# Tuning an antibody against a Kosmotoga polymerase-like protein

The target was a DNA polymerase IV (Family X)-like protein from Kosmotoga sp., possibly a single domain of it. Its site combined a helical face, bearing basic and hydrophobic side chains, with a neighbouring loop.

Target sequence: MEKNEKKTVSKLALVRQFEILARLLEIIRENPFKIRAYRFAARIIRNFPKDELNELDIKKLSELKGIGTAVVSKSLEFLEQGKISKLEEVKSLFPNSILKLSIETELPSKIISVLWKDYGIIKPESIVEFLEKHKDAFKIPESEKRKIKELLI

Starting antibody Fv: VH: EVQLVESGGGLVQPGGSLRLSCAASGFTLSDYVMHWVRQAPGKGLEWVASINLPNGETSYADSVKGRFTISADTSKNTAYLQMNSLRAEDTAVYYCARDGYDEDDEDYYYYIFIQYWGQGTLVTVSS VL: DIQMTQSPSSLSASVGDRVTITCRASQSILDRLAWYQQKPGKAPKLLIYSASTLLSGVPSRFSGSRSGTDFTLTISSLQPEDFATYYCQQYFFKKLTFGQGTKVEIK

In silico complex, binder last:
Amino acid sequence: MEKNEKKTVSKLALVRQFEILARLLEIIRENPFKIRAYRFAARIIRNFPKDELNELDIKKLSELKGIGTAVVSKSLEFLEQGKISKLEEVKSLFPNSILKLSIETELPSKIISVLWKDYGIIKPESIVEFLEKHKDAFKIPESEKRKIKELLI
Amino acid sequence: EVQLVESGGGLVQPGGSLRLSCAASGFTLSDYVMHWVRQAPGKGLEWVASINLPNGETSYADSVKGRFTISADTSKNTAYLQMNSLRAEDTAVYYCARDGYDEDDEDYYYYIFIQYWGQGTLVTVSS
Amino acid sequence: DIQMTQSPSSLSASVGDRVTITCRASQSILDRLAWYQQKPGKAPKLLIYSASTLLSGVPSRFSGSRSGTDFTLTISSLQPEDFATYYCQQYFFKKLTFGQGTKVEIK
């Protein structure tokens, strides 16, 4: 049984949770307000003056302009459980290859939305083929294209 | 053009109630954080209340907590301040205000600062 | 609660003078500090946000700076239209706080 005031999480790990959440919500074209709220929260938390956050530090985030109760509750959830249930729920909506692409690359969210939601492309080979076919329109760096091929194939 | 027009000020007795309105035009109220800021005659600016309309969260200055309620009717694009149990020290010009942002900045909440102000409405609490 | 302490409370200066107004936060607020100008009978007007960023349309004679929790508004060459009261305001916390104001009078 752990004491809450002694348990901590990495600030940057917490920030990454909200960055991923905002990105996945953007890919599925969720409400722009929710996307901006989580993205903004990530930027505010990144500026917190400690590298490791305990329960008290996370509760103090509620005092900051731009940080709502949803962000605080999810941060406490991450501290206590090592995951955010909402993020895991959103991840479950993604085909495996699309999820890998979304989390492990810097490909613009709009490109992922187009290839998945508009073109219905979810198979690894088809993703690589689609990105290669439209490389001039998307202007994807060669290093990112190589990373995508390694990730999916 | 962003415009904020306050109304509903006037003379009221101590212990009385008054409801201020802030009619917004040139933007959709429900997308923003709105504020009430007051200024007693010859005194400085004092923040009173805020409402984050996207998520519904409210905040109040300690001096008004429990007596004042900030709210909005998004169908009328209007924010409100319900003031109850009024005291002489509540006498002030009340400004409605909105946060600003840069539309080209993906992190527009990072620059949340009051940018737009109404011209104010006077509330006088006196016997 | 955070306190924003402005100094001086008032000053008199001549047209052309360099005017400096300071604001001290009782705790760290990063750069989340705005400066407002208010003329008699008018609503406040935003001049500077993020401690040093000049709002578009505000004359370049206005500038802001930060050193830790100390913030400074400078008017490099005071003009007759600069007669006003100036307020700093922190927006790092949800409970917003204004300084008490600095009245600038033109001799």

Numbering is sequential along each chain, rather than following an antibody scheme. All structures and outcomes here came from computation, not experiment. A script chose each candidate's substitutions and applied them to the incumbent, the best design so far.

## 1. Heavy-chain D99→Y + D107→V + I112→Q

In CDR-H3, D99 formed a salt bridge with target K65, I112 packed against that lysine, and D107 grazed target R39. Predicted binding with these substitutions worsened sharply. No reliable pose emerged, possibly because K65 lost its acidic partner.

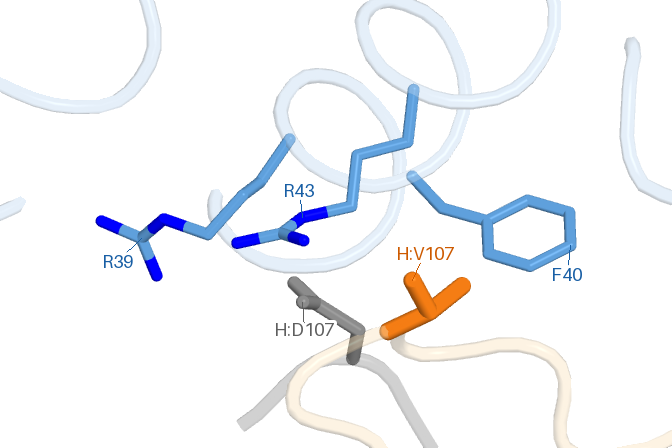
Heavy-chain D107→V overlaid on the earlier pose near target R39, F40 and R43, with the old side chain gray, the new orange and target residues blue. In every panel, a dashed line is a polar contact in that particular model; some don't hold up in repeat predictions, and the text doesn't count them.

## 2. Heavy-chain D107→V + Y109→E

D107 brushed target R39, while Y109 lay against target R36 and F40. With both replaced, contact was expected to weaken greatly. The antibody could not be placed confidently; glutamate may have been a poor substitute for a ring beside F40.

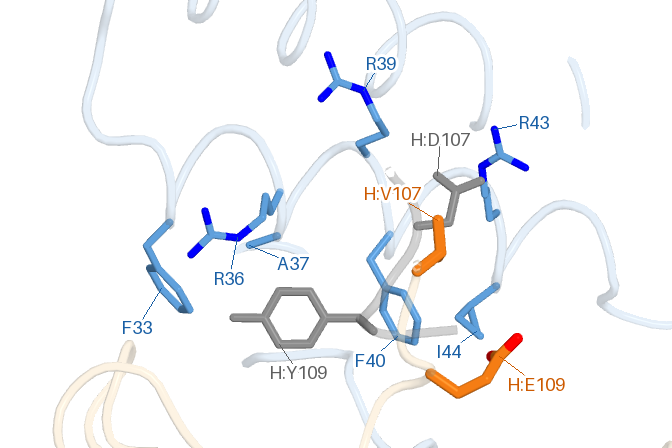
Heavy-chain Y109→E + D107→V overlaid on the earlier pose near target R36, R39 and F40.

## 3. Heavy-chain N55→Q + D99→L + light-chain F93→L

N55, in CDR-H2, skimmed target F33 and G68. D99 paired with target K65, and F93, in CDR-L3, rested on target E63 and L64. This candidate was predicted to bind far more weakly than the incumbent. Its pose was uncertain, with the missing salt bridge again a suspect.

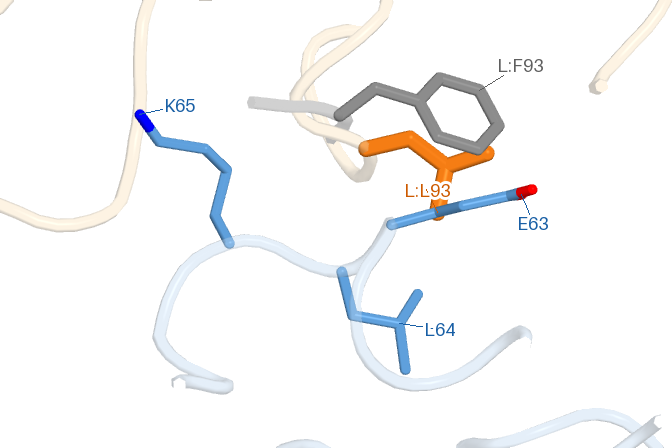
Light-chain F93→L beside target E63, L64 and K65.

## 4. Heavy-chain Y108→G + light-chain R32→F

Y108 packed against target R36, and R32, in CDR-L1, only just reached target I44 and N47. Carrying these substitutions, the modelled complex appeared more stable and became the incumbent. G108 made no consistent contact, but F32 settled against I44. A hydrophobic ring plausibly suited this basic face better than arginine, though either substitution could have contributed.

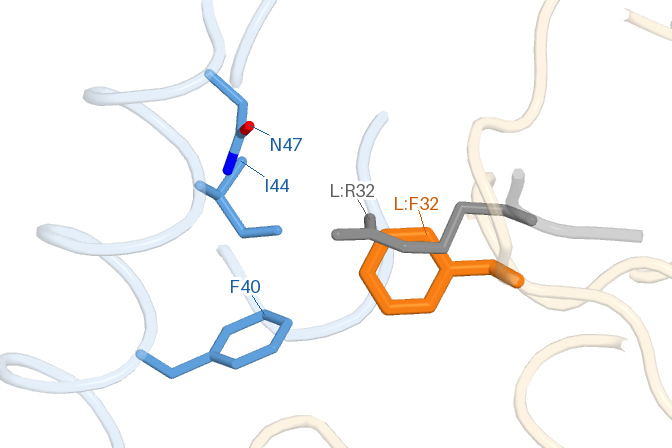
Light-chain R32→F beside target F40, I44 and N47.

## 5. Heavy-chain F113→R + light-chain L30→Q

F113 sat at the fringe of target K65, and L30 leaned on target N47. Predicted binding worsened. Both replacements kept those contacts, but heavy-chain I112 lost a backbone hydrogen bond to K65. Placing another positive charge near that lysine may have hurt.

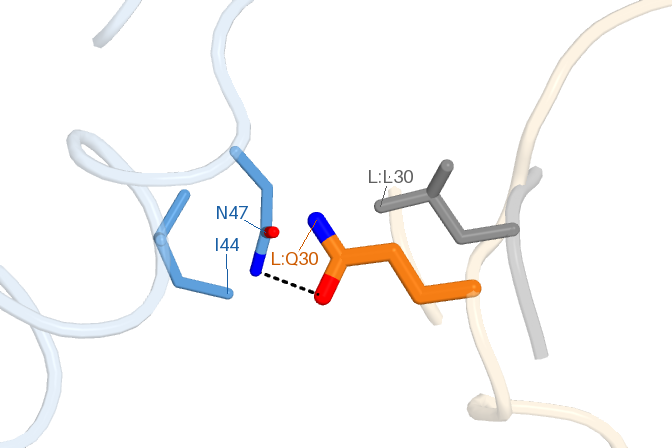
Light-chain L30→Q beside target I44 and N47.

## 6. Heavy-chain E57→T + light-chain K94→N

E57 packed against target G68 and T69, hydrogen-bonding to the latter. K94 lay along target E63 and L64 and bonded to the backbone of S62, E63 and I67. With both changed, contact was expected to weaken drastically. No dependable pose remained, perhaps because the shorter side chains could not reach their partners.

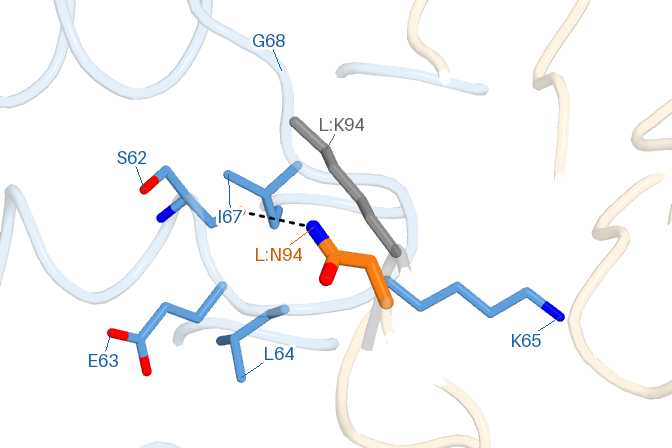
Light-chain K94→N beside target S62, E63, L64 and I67.

## 7. Heavy-chain D99→S + light-chain F92→H

D99 neutralized target K65, while F92 covered target L64 and shared a backbone hydrogen bond with K65. This candidate was predicted to bind much more weakly. Its placement was unresolved, although losing both a charge pair and a hydrophobic contact offered a plausible explanation.

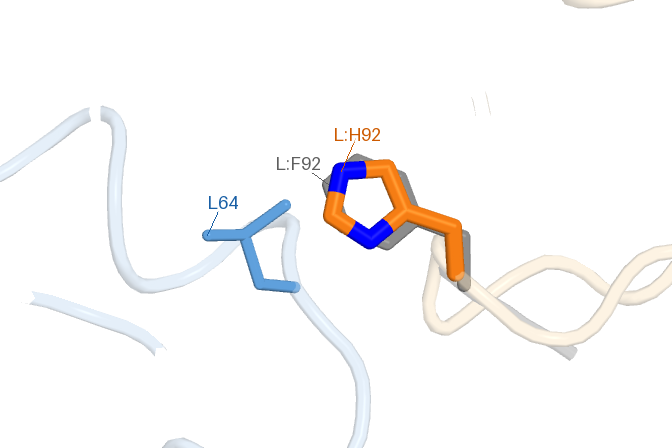
Light-chain F92→H beside target L64.

## 8. Light-chain F93→L + K94→I

Both residues packed against target E63 and L64, and K94 also bonded to the loop's backbone. The modelled complex appeared less stable than the incumbent. L93 preserved the packing, and I94 kept its backbone bond to E63 while touching target K65. The bonds to target S62 and I67 vanished, probably because isoleucine lacks lysine's amino group.

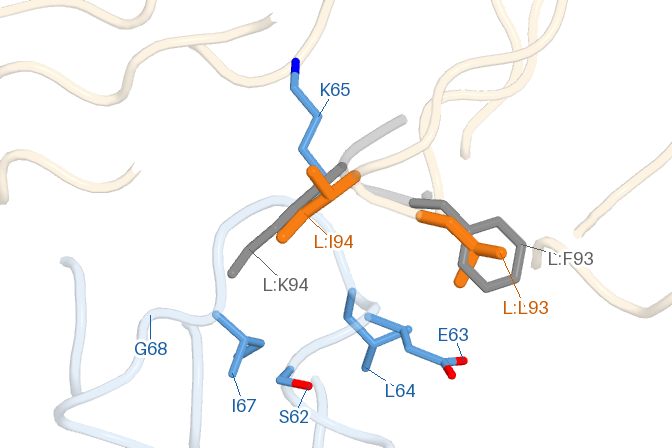
Light-chain K94→I + F93→L beside target S62, E63, L64 and I67.

## 9. Heavy-chain V33→D + F113→G

V33, in CDR-H1, had no persistent target contact, and F113 scarcely met target K65. Predicted binding improved, making this the incumbent. D33 formed another salt bridge to K65, a likely benefit, while G113 stayed clear of the target.

CDR-H3 also rearranged, perhaps helped by glycine's flexibility. Heavy-chain Y110 took over target F40 from Y109 and I112, and heavy-chain Y111 packed against target K65 and G66.

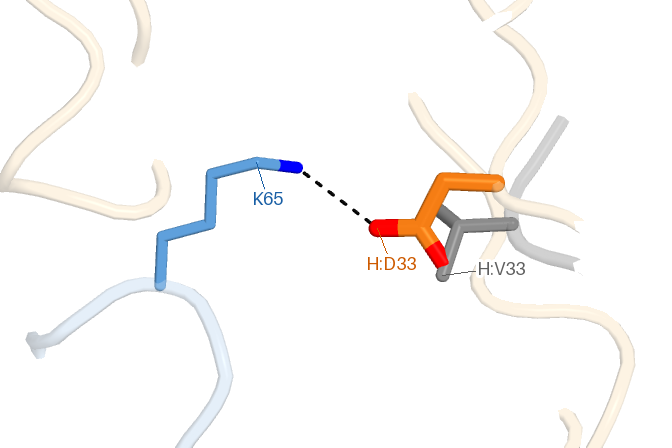
Heavy-chain V33→D beside target K65.

## 10. Heavy-chain D107→E + light-chain F92→K

D107 now had a backbone hydrogen bond with target R43, and F92 still covered target L64. With these substitutions, contact was expected to weaken. E107 gained a salt bridge to R43 and K92 retained the old contacts, but light-chain F32 lost its packing on target F40. Lysine may have been a poorer partner for L64 than a ring.

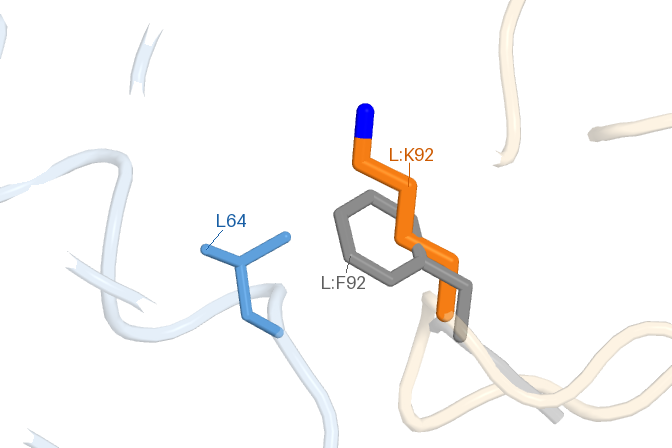
Light-chain F92→K beside target L64.

## 11. Heavy-chain Y110→F + Y111→R

Y110 rested on target R36 and F40, and Y111 spanned target F40, K65 and G66. This candidate was predicted to bind more weakly. F110 lost regular contact, while R111 brought its positive charge close to K65, suggesting repulsion as a cause.

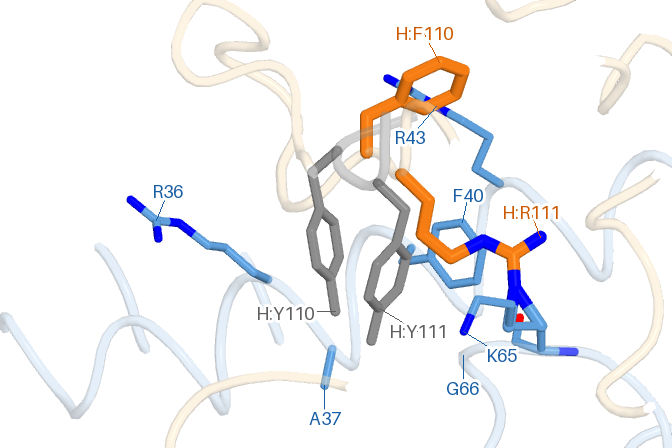
Heavy-chain Y111→R + Y110→F near target R36, F40, K65 and G66.

## 12. Heavy-chain Y109→P + Y110→H + light-chain K94→T

Y109 now lay against target R43, Y110 against target R36 and F40, and K94 along the target's S62–I67 stretch. The modelled complex appeared far less stable. No trustworthy pose resulted; proline may have constrained CDR-H3, and threonine probably could not reproduce lysine's long reach.

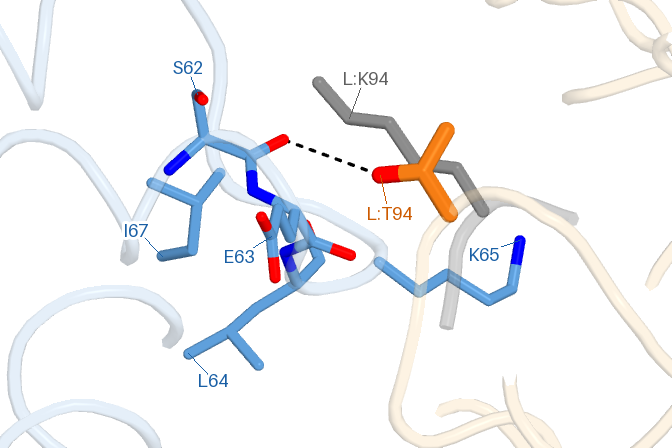
Light-chain K94→T beside target S62, E63, L64 and I67.

## 13. Heavy-chain Y109→G + Y110→F + light-chain L30→R

Y109 contacted target R43, Y110 target R36 and F40, and L30 target N47. Predicted binding improved, and this candidate became the incumbent.

G109 only grazed F40, but F110 nestled against target F40, R43 and I44. R30 hydrogen-bonded to the N47 backbone despite approaching the positively charged target K11. Heavy-chain D31, Y101 and D107 gained contacts with target R36, F40 and R39 respectively, while light-chain F32 left F40 and I44. Since F110 had made no lasting contact in candidate 11, its fit apparently depended on its neighbours.

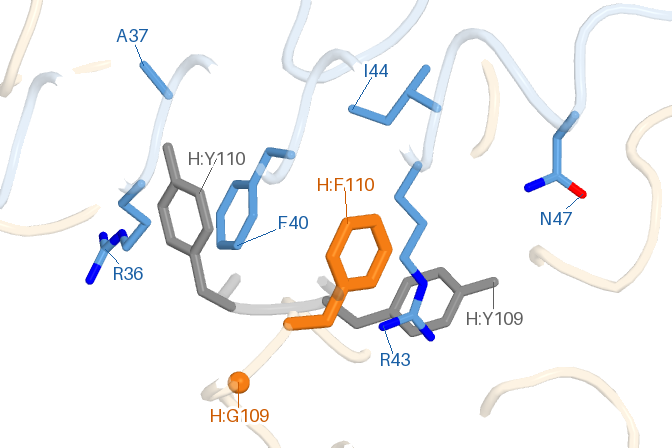
Heavy-chain Y110→F + Y109→G near target F40, R43 and I44.

## 14. Heavy-chain F110→I + light-chain F92→Y

F110 lay across target F40, R43 and I44, while F92 packed against target N47 and L64. With both replaced, contact was expected to weaken. Y92 added packing on I44 and a hydrogen bond to the N47 backbone, but I110 retained only R43, and heavy-chain Y101 left F40. Reduced aromatic coverage of the helix may have outweighed the gains.

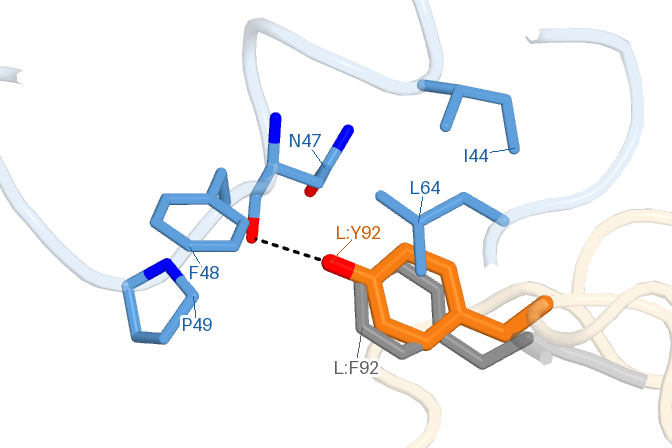
Light-chain F92→Y beside target I44, N47 and L64.

## 15. Heavy-chain Y101→I + light-chain F92→M + K94→A

Y101 covered target R36 and F40, F92 met target N47 and L64, and K94 gripped the S62–I67 stretch. This candidate was predicted to bind far more weakly. I101 merely brushed R36, M92 lost N47, and A94 kept only its backbone bond to target E63. Smaller side chains seemingly loosened both halves of the interface.

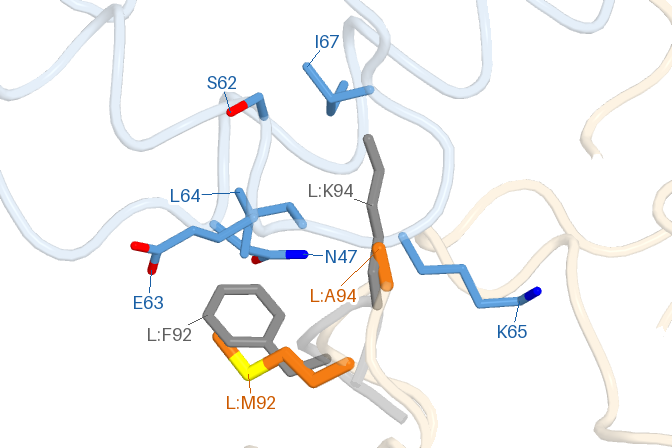
Light-chain K94→A + F92→M near target N47, S62, L64 and I67.

## 16. Heavy-chain D33→I + light-chain F32→Y

D33 formed a salt bridge with target K65, and F32 rested on target N47. The modelled complex appeared much less stable. Y32 hydrogen-bonded to N47 and reached target I44, and heavy-chain E103 paired with target R36. However, I33 hardly met K65, and heavy-chain D31, Y101 and D107 lost contacts along the helix. The broken salt bridge was a likely contributor.

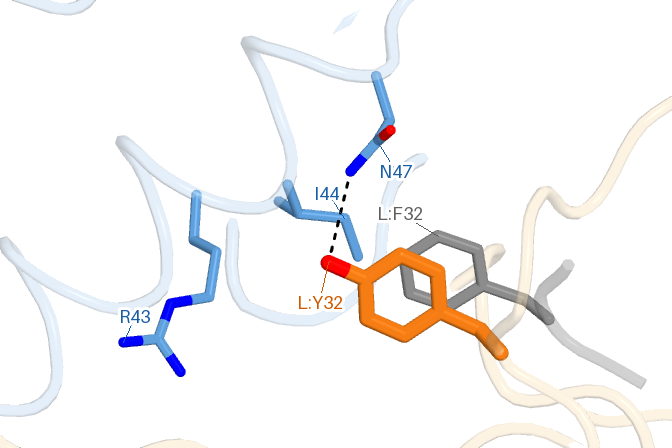
Light-chain F32→Y beside target R43, I44 and N47.

## What this target wants

Candidate 13 was the overall best, with a confidently modelled interface and far better predicted binding than the start. It carried heavy-chain V33→D + Y108→G + Y109→G + Y110→F + F113→G and light-chain L30→R + R32→F.

Final sequence: VH: EVQLVESGGGLVQPGGSLRLSCAASGFTLSDYDMHWVRQAPGKGLEWVASINLPNGETSYADSVKGRFTISADTSKNTAYLQMNSLRAEDTAVYYCARDGYDEDDEDGGFYIGIQYWGQGTLVTVSS VL: DIQMTQSPSSLSASVGDRVTITCRASQSIRDFLAWYQQKPGKAPKLLIYSASTLLSGVPSRFSGSRSGTDFTLTISSLQPEDFATYYCQQYFFKKLTFGQGTKVEIK

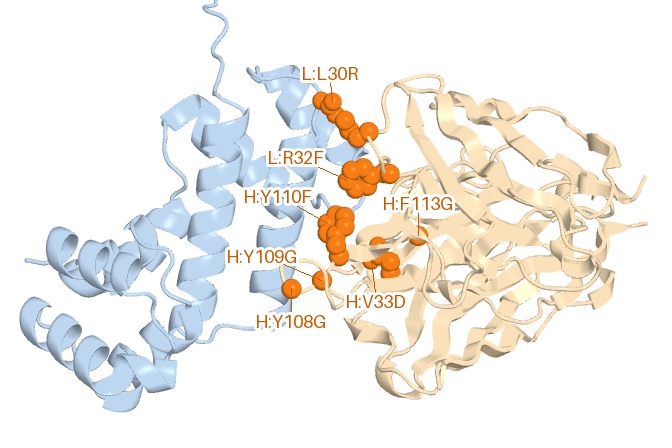
The final complex, with the target pale blue, the antibody pale orange and substituted side chains as orange spheres.

Substitutions always came in groups, so individual roles remain inferences. The predictions favored acids facing the target's positive charges: heavy-chain D33 and D99 at target K65, and heavy-chain D105 and D107 at target R43. They also favored aromatic rings over target F40 and I44, supplied by heavy-chain Y101, F110 and Y111, with glycines nearby in CDR-H3.

Along the target's S62–T69 stretch, the preferred arrangement was light-chain F92 and F93 against L64, a long hydrogen-bond donor in light-chain K94, and heavy-chain E57 bonding to T69. Light-chain R30 and F32 covered target N47.

The predictions argued against removing the acids around target K65, adding positive charge beside it, replacing light-chain K94 with shorter residues, or trading the rings over target F40 for aliphatic side chains.